The target is a DUF4287 domain-containing protein from Actinomycetes.

Target sequence: MATNPRIAPVERATNRSWDEWLRFMDGIGAENLDHRAIALKVYEELDGTMEQAGWWTQSVTVAYEQHVGRRIPGQRSDGTFQLSVSRSTPLGMQDLMDRWQEFAAADEAVHGIVVDGEPRISGTDRRITWRTKARDGSSVVVTSEPKKNGTASLVVNQVGLATPELNDGARERWVAVVSRLLERA

Starting minibinder sequence: MDEFEFEIDEEEEDKLMDEVNKIIEKEIEKTDDEEEFYYFYEEAMELFWDILYDPGNFEEFFDFFLKV

The two are predicted to dock like this:
Amino acid sequence: MATNPRIAPVERATNRSWDEWLRFMDGIGAENLDHRAIALKVYEELDGTMEQAGWWTQSVTVAYEQHVGRRIPGQRSDGTFQLSVSRSTPLGMQDLMDRWQEFAAADEAVHGIVVDGEPRISGTDRRITWRTKARDGSSVVVTSEPKKNGTASLVVNQVGLATPELNDGARERWVAVVSRLLERA
Amino acid sequence: MDEFEFEIDEEEEDKLMDEVNKIIEKEIEKTDDEEEFYYFYEEAMELFWDILYDPGNFEEFFDFFLKV
């Protein structure tokens, strides 16, 4: 109960302890309901009581599924896996993406993960995104996400990994990549 | 090749991410712990991409997420 990072934010946002949520789930017979059916019941409970009830509905539902072992960490609704690795930087949105592009073009570990070729870069005035495929067939998205203070966070997502073992390994590799990028700051 | 990326256009993706970032900013103001901050942020990004991967299965959740 205490080790799932979704639980404390869920408790704070919904003003309801995790034990209370588990009792709610028992009361609706959640063990016999699929994700959609659980989420609809949770939404009925939260709607009209808080801001962003839809987001917190999904968060509560996923946390419950993880608690009962129906969903393991990183597992997506389709059964494949994903990871996210992020870090704050002192760089602005454009400078961070420029730094990432230069670093990624030269980094041996990144070359081992992603296919050869030109990543697709797209952006709005809201964020800049770098997209490519991994050699294993999954997708890699690296985002420069600006914050109010004029700096940006680097966010790495890899989506569509086939197994939890591959996902764990990929997360470790991306943590190391991001650490090396930031050592040059 | 795996084509599990994005079923919505980039403008709608950006709008959804903007709403997610509002939630994230609200939650990060509640913690001084840098590790807790990154855990929450990374979990939120995974939830965001889970929704985008299969919006057809979560059509009602798009409506839920766009309501404040």

All structures and outcomes here are computed rather than measured, and each change in binding reflects how a structure prediction model rates that variant's interface.

## Candidate 1: positions 11 and 36

With p.Glu11Lys and p.Glu36Asn in the binder, predicted affinity is essentially unchanged, and the starting design remains the baseline. Glu11, in the first helix, only grazes target Arg126, and lysine finds no steady partner. Glu36, in the second helix, has a salt bridge to target Arg12 that neutral asparagine gives up, so that pairing seems dispensable.

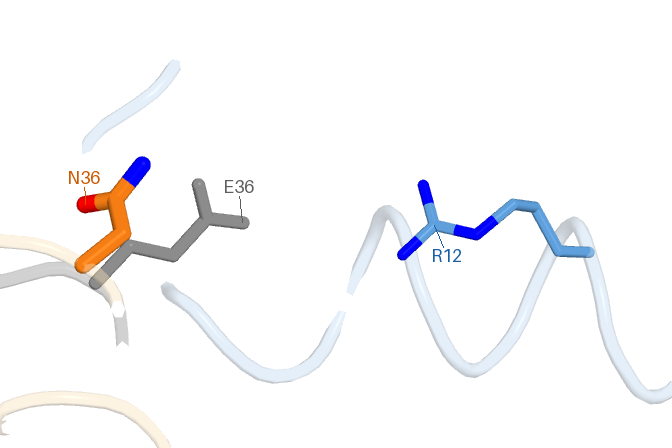
The p.Glu36Asn edit beside target Arg12, with the old side chain in gray, the new one in orange and target residues in blue. Only one of the repeated predictions is pictured each time, with dashes for its possible hydrogen bonds; a bond that most other predictions lack is treated as absent in the text.

## Candidate 2: positions 49 and 60

Predicted affinity increases with p.Trp49Met and p.Glu60Leu, and this pair becomes the baseline. In the second helix, flexible Met49 covers the same target strand residues as tryptophan, Val141, Asn157 and Val159, losing a hydrogen bond to Asn157 but adding a backbone one to Arg76. In the third helix, Leu60 trades a salt bridge with target Arg36 for nonpolar packing against Leu40. Either edit could account for the gain.

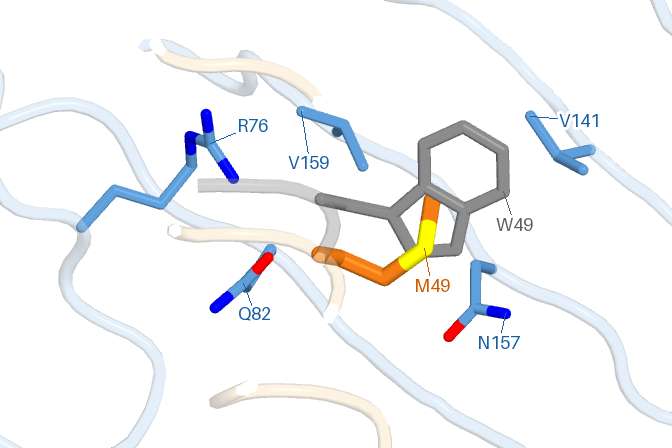
The p.Trp49Met edit with target Arg76, Gln82, Val141, Asn157 and Val159.

## Candidate 3: position 17

The single edit p.Met17Trp is computed to be favorable and is carried forward. From the first helix, methionine rests on target Arg127 alone, whereas tryptophan also reaches Thr143 and Glu145. A broad indole ring lies well against an arginine side chain, and the wider coverage probably explains the improvement.

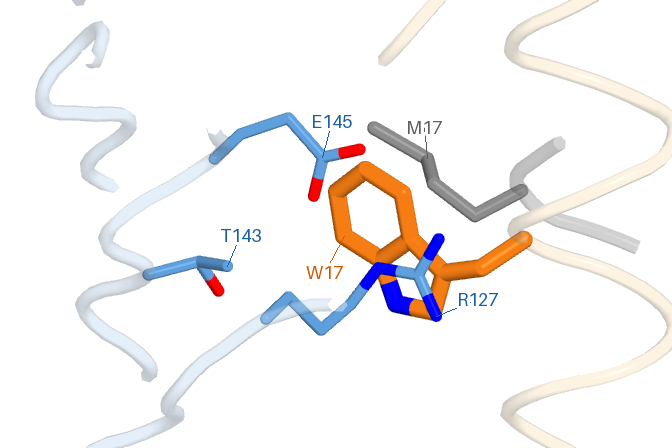
The p.Met17Trp edit with target Arg127, Thr143 and Glu145.

## Candidate 4: positions 13, 23 and 48

Together, p.Glu13Asp, p.Ile23Met and p.Phe48Met come out far behind in the prediction, and the baseline stays. Asp13 keeps the salt bridge to target Arg131. The other edits both border target Trp55: Met23 still touches it but shifts from Gln52 to Trp56, while Met48 hardly reaches the ring that phenylalanine packs against. Looser packing around Trp55 is a plausible cause, though no edit is isolated.

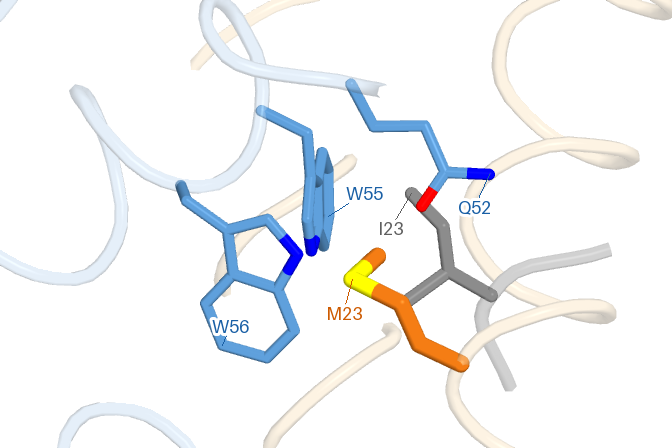
The p.Ile23Met edit with target Gln52, Trp55 and Trp56.

## Candidate 5: positions 53 and 54

For p.Tyr53Asp with p.Asp54Glu, predicted affinity is much lower, so neither is kept. Tyr53, at the end of the second helix, lies on target Val141 and Val159; aspartate leaves them and forms a salt bridge with Arg76. In the adjoining loop, Glu54 contacts target Ser77 and escapes the like charge of Asp78. The electrostatics look better, which suggests that losing the ring outweighs them.

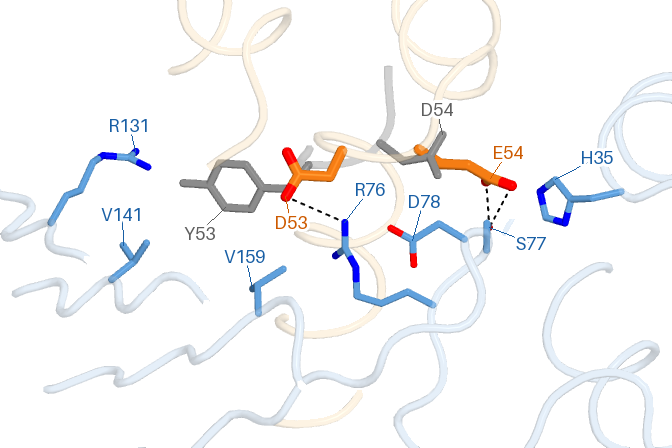
The p.Tyr53Asp and p.Asp54Glu edits with target His35, Arg76, Ser77, Asp78, Arg131, Val141 and Val159.

## Candidate 6: positions 14, 18 and 27

The combination of p.Asp14Ile, p.Asp18Asn and p.Glu27Arg is markedly inferior by the score and is dropped. All remove acids from the first helix. Ile14 packs against target Thr124 instead of pairing with Arg127, and Asn18 loses the salt bridges to Arg126 and Arg127. Arg27 gives up contact with target Trp56 and puts positive charge near Arg12. This arginine-rich surface appears to prefer an acidic partner.

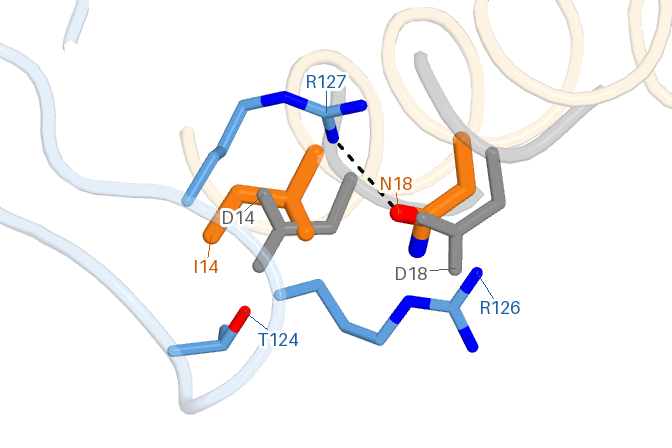
The p.Asp14Ile and p.Asp18Asn edits with target Thr124, Arg126 and Arg127.

## Candidate 7: positions 13, 23 and 25

Predicted affinity decreases sharply with p.Glu13Gln, p.Ile23Asn and p.Glu25Asp, leaving the baseline in place. Gln13 reduces the salt bridge with target Arg131 to a hydrogen bond, and Asp25 loses a marginal contact with Lys148. Asn23 keeps isoleucine's target neighbors, Gln52 and Trp55, but sets a polar amide against the indole. That mismatch may matter, although the edits cannot be separated.

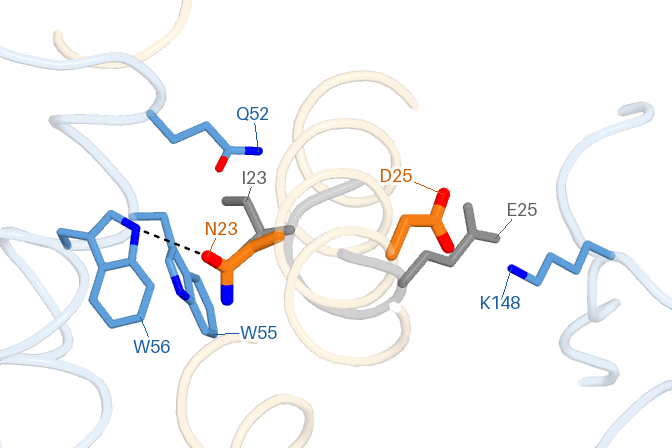
The p.Ile23Asn and p.Glu25Asp edits with target Gln52, Trp55, Trp56 and Lys148.

## Candidate 8: position 47

On its own, p.Leu47Phe is computed to be strongly unfavorable, and leucine stays. From the middle of the second helix, both side chains contact target Arg6, Trp55, Gln58, Ser59 and Val62. With phenylalanine, however, the hydrogen bonds to Gln58 from this residue's backbone and from binder Asp50 disappear. The pocket probably cannot take the larger, rigid ring without displacing the helix.

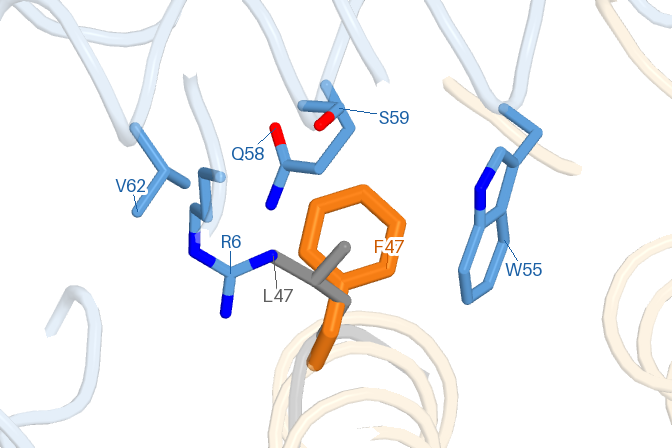
The p.Leu47Phe edit with target Arg6, Trp55, Gln58, Ser59 and Val62.

## Candidate 9: position 50

With p.Asp50Glu, predicted affinity is far lower, and the edit is discarded. Late in the second helix, Asp50 pairs with target Arg71, hydrogen bonds to Gln58 and Ser77, and nestles against Arg76 and Ser77. Glutamate keeps the salt bridge and the Ser77 hydrogen bonds but loses the Gln58 bond and the close packing. Since the charge is the same, the site seems sensitive to side-chain length.

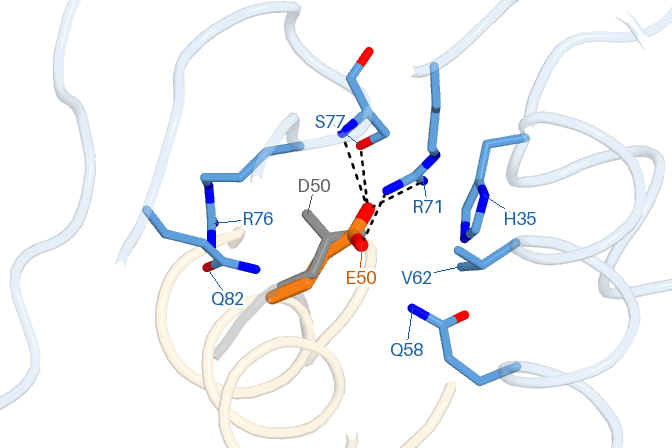
The p.Asp50Glu edit with target His35, Gln58, Val62, Arg71, Arg76, Ser77 and Gln82.

## Candidate 10: position 13

The edit p.Glu13Asn comes out about level in the prediction, so the baseline is unchanged. Asparagine loses the salt bridge to target Arg131 and only brushes that residue, Arg127 and Thr129. The bridge therefore looks optional, which points toward the accompanying edits, including those at binder Ile23, as the trouble in candidates 4 and 7.

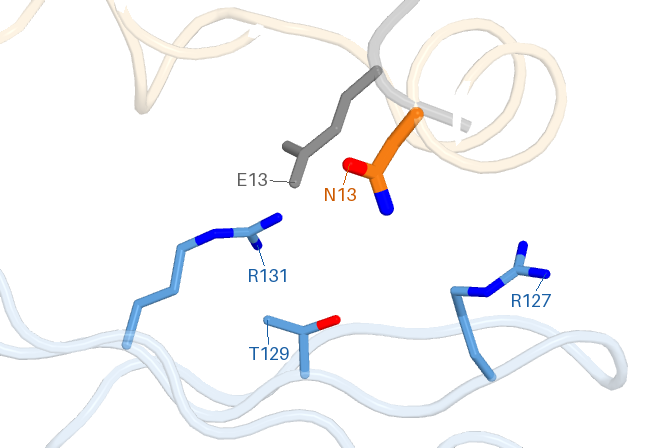
The p.Glu13Asn edit with target Arg127, Thr129 and Arg131.

## Candidate 11: positions 42 and 50

The pair p.Glu42Asp and p.Asp50Ser is inferior by the score and is not adopted. In the second helix, Asp42 still follows the target strand from Ser84 to Ser86, adding a hydrogen bond to Ser86 but losing the salt bridge to Arg87. Ser50 holds only target Gln58, abandoning Arg71, Arg76 and Ser77. That loss is the likelier cause, given how sensitive position 50 is alone.

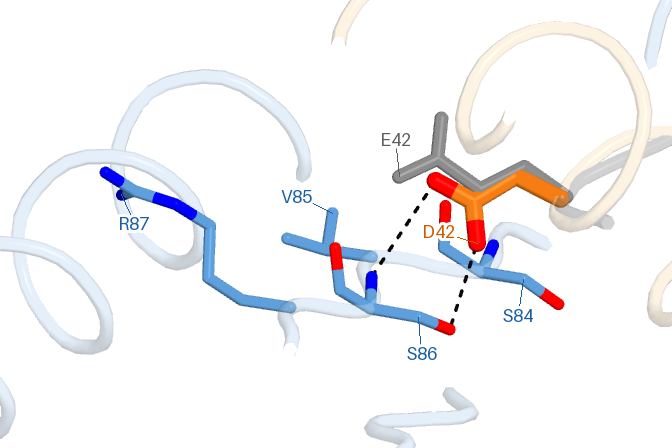
The p.Glu42Asp edit with target Ser84, Val85, Ser86 and Arg87.

## Candidate 12: position 10

Predicted affinity barely moves with p.Glu10Tyr, and the baseline keeps glutamate. Near the start of the first helix, Glu10 pairs with target Arg120 and hydrogen bonds to Ser122. Tyrosine instead lies against Ser122 and Arg131, hydrogen bonding to the latter. This edge of the interface apparently accepts either arrangement.

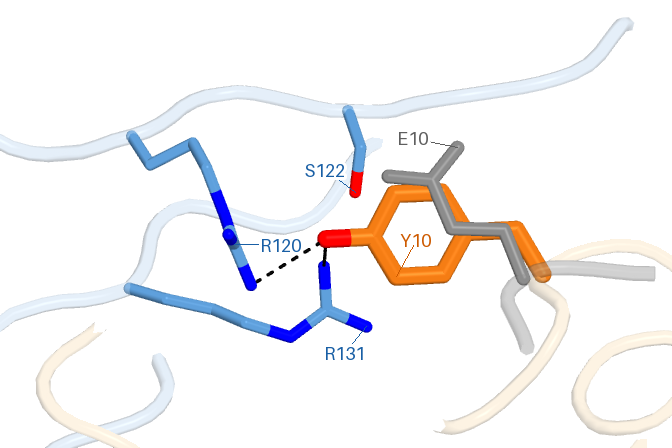
The p.Glu10Tyr edit with target Arg120, Ser122 and Arg131.

## Candidate 13: positions 30, 41 and 43

With p.Lys30Ile, p.Tyr41Lys and p.Glu43Leu, predicted affinity is higher, and all three enter the baseline. Late in the first helix, Ile30 packs against target Arg12, where lysine has no steady contact and would bring a like charge. In the second helix, Lys41 keeps target Ser86 and exchanges packing on Val155 for a salt bridge with Glu145. Leu43 loses its predecessor's salt bridge to target Arg6 but still packs against Pro5 and Arg6, surfaces that offer nonpolar carbon. Each change is reasonable, and the credit belongs to the set.

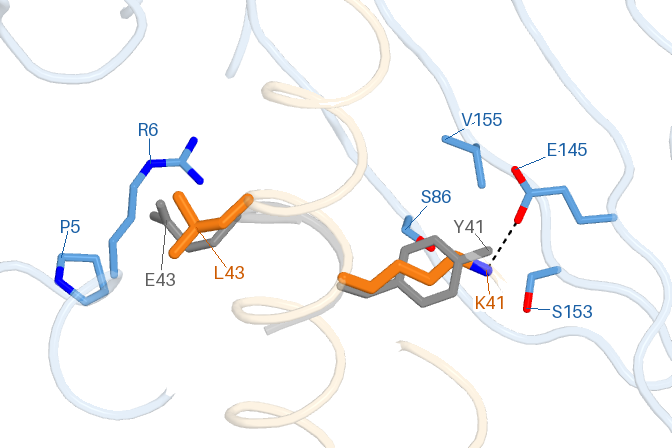
The p.Tyr41Lys and p.Glu43Leu edits with target Pro5, Arg6, Ser86, Glu145, Ser153 and Val155.

## Candidate 14: positions 21, 39 and 50

Combining p.Asn21Met, p.Tyr39Glu and p.Asp50Glu is computed to be highly unfavorable, and the baseline stands. Met21, in the first helix, gains contact with target Glu145, and Glu39, in the second, touches Pro5 as tyrosine does. Glu50 keeps target Arg71 but loses the packing on Arg76 and Ser77 and part of the hydrogen bonding to Ser77, echoing its poor fit in candidate 9.

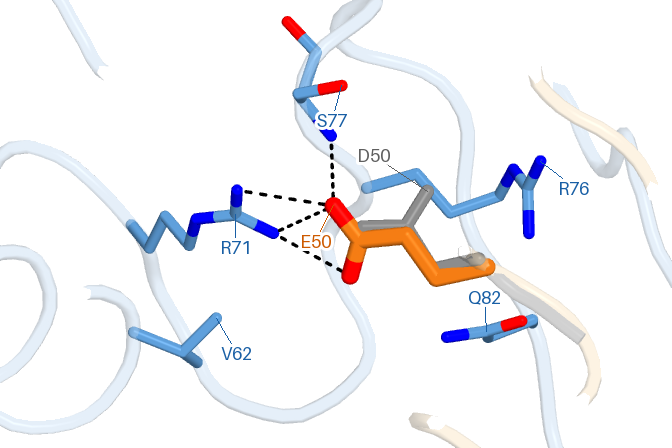
The p.Asp50Glu edit with target Val62, Arg71, Arg76, Ser77 and Gln82.

## Candidate 15: positions 39 and 50

With only p.Tyr39Glu and p.Asp50Glu, the design comes out behind the baseline in the prediction and is set aside. Glu39 again touches target Pro5. Glu50 now retains Arg76 and the Ser77 hydrogen bonds, though not the packing against Ser77. The deficit is smaller than in candidate 14, suggesting that Met21 adds a cost there, perhaps by putting a nonpolar group against target Glu145.

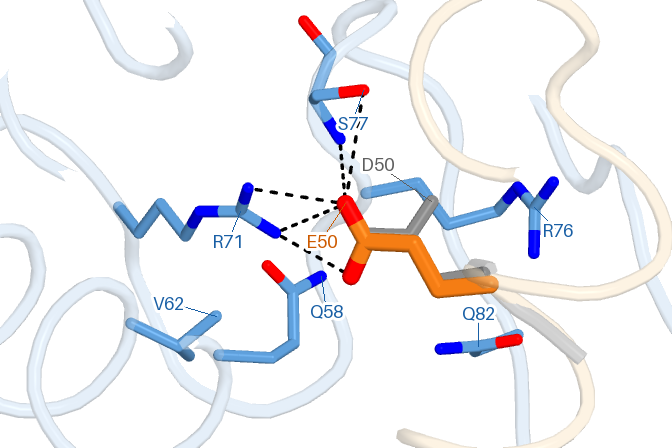
The p.Asp50Glu edit with target Gln58, Val62, Arg71, Arg76, Ser77 and Gln82.

## Candidate 16: positions 23, 53 and 56

Predicted affinity decreases with p.Ile23Val, p.Tyr53Phe and p.Gly56Asp, so none is retained. The smaller Val23 still meets target Gln52, Trp55 and Trp56, but binder Phe48 and Ile51 lose their packing on Trp55. Phe53 gives up the hydrogen bond to target Arg131 and settles on Val141 and Val159, while Asp56, opening the third helix, only skims Arg36. Thinner cover of Trp55 may contribute, but the contacts single out no one edit.

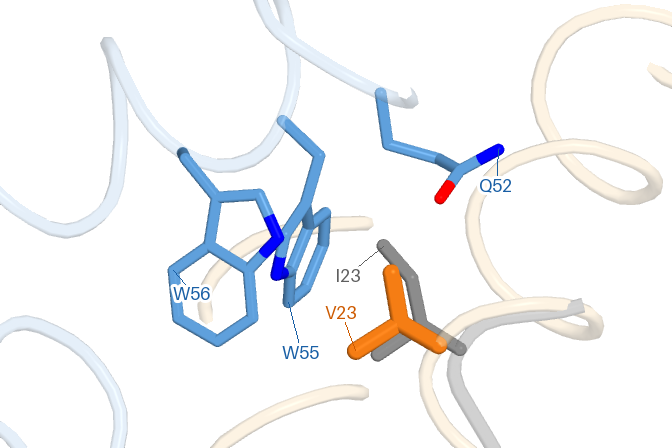
The p.Ile23Val edit with target Gln52, Trp55 and Trp56.

## Candidate 17: positions 38, 47 and 48

The set p.Tyr38Glu, p.Leu47Asn and p.Phe48Leu is inferior by the score, and the baseline holds. Early in the second helix, Glu38 keeps tyrosine's hold on target Ser86 to Ser88, adding hydrogen bonds to Ser86 and Ser153 and a salt bridge with Lys147. Asn47 still touches target Trp55 but replaces packing on Gln58 and Ser59 with hydrogen bonds to Arg6 and Ser59. Leu48 loses both Trp55 and Arg127. The new polar contacts apparently cannot repay the lost hydrophobic packing.

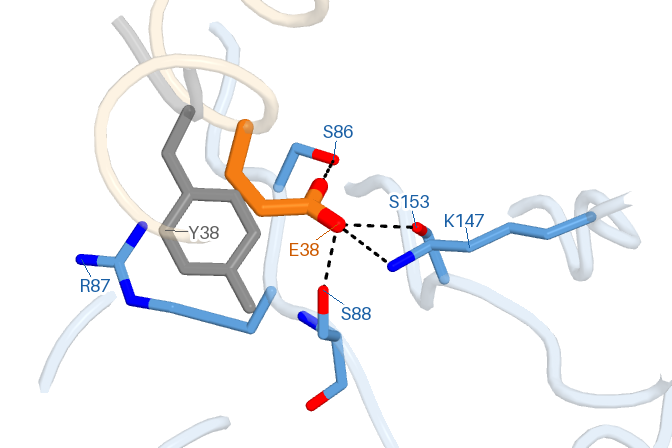
The p.Tyr38Glu edit with target Ser86, Arg87, Ser88, Lys147 and Ser153.

## What the predictions favor

The best design is candidate 13, carrying p.Met17Trp, p.Lys30Ile, p.Tyr41Lys, p.Glu43Leu, p.Trp49Met and p.Glu60Leu. Its interface is confidently modelled, and its predicted affinity is far higher than that of the starting design.

Final sequence: MDEFEFEIDEEEEDKLWDEVNKIIEKEIEITDDEEEFYYFKELAMELFMDILYDPGNFELFFDFFLKV

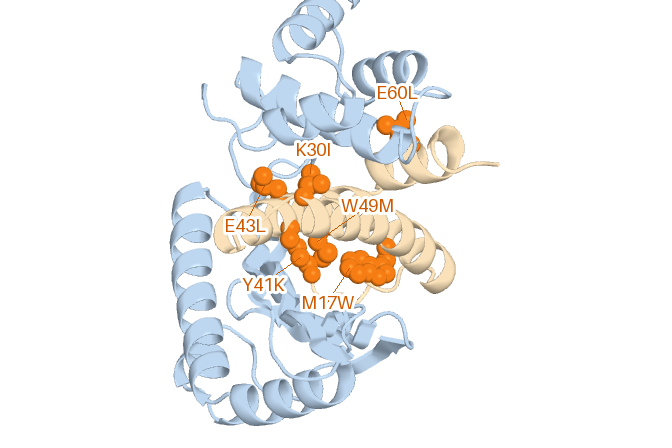
The whole final complex, with the target in pale blue, the binder in pale orange and side chains that differ from the start as orange spheres.

The clearest preferences come from single edits: a broad aromatic at binder position 17 against target Arg127, leucine rather than phenylalanine at 47, and a short acid at 50, between target Arg71, Arg76 and Ser77.

Grouped edits suggest keeping binder Ile23 and Phe48 around target Trp55, Tyr53 at the end of the second helix, and Asp14 and Asp18 facing the target's Arg126 and Arg127 loop. The predictions also favor, as sets, nonpolar side chains at binder positions 49 and 60, and at 30 and 43 together with a lysine at 41 that reaches target Glu145. Binder positions 10, 11, 13 and 36 tolerate the changes tried in the level candidates, so their polar contacts look secondary.

The predictions argue against lengthening Asp50, crowding position 47, making the binder's Trp55 contacts smaller or polar, and replacing the first helix's acids at 14, 18 and 27 together. Extra salt bridges and hydrogen bonds appear to be poor compensation for lost packing at the center of this interface.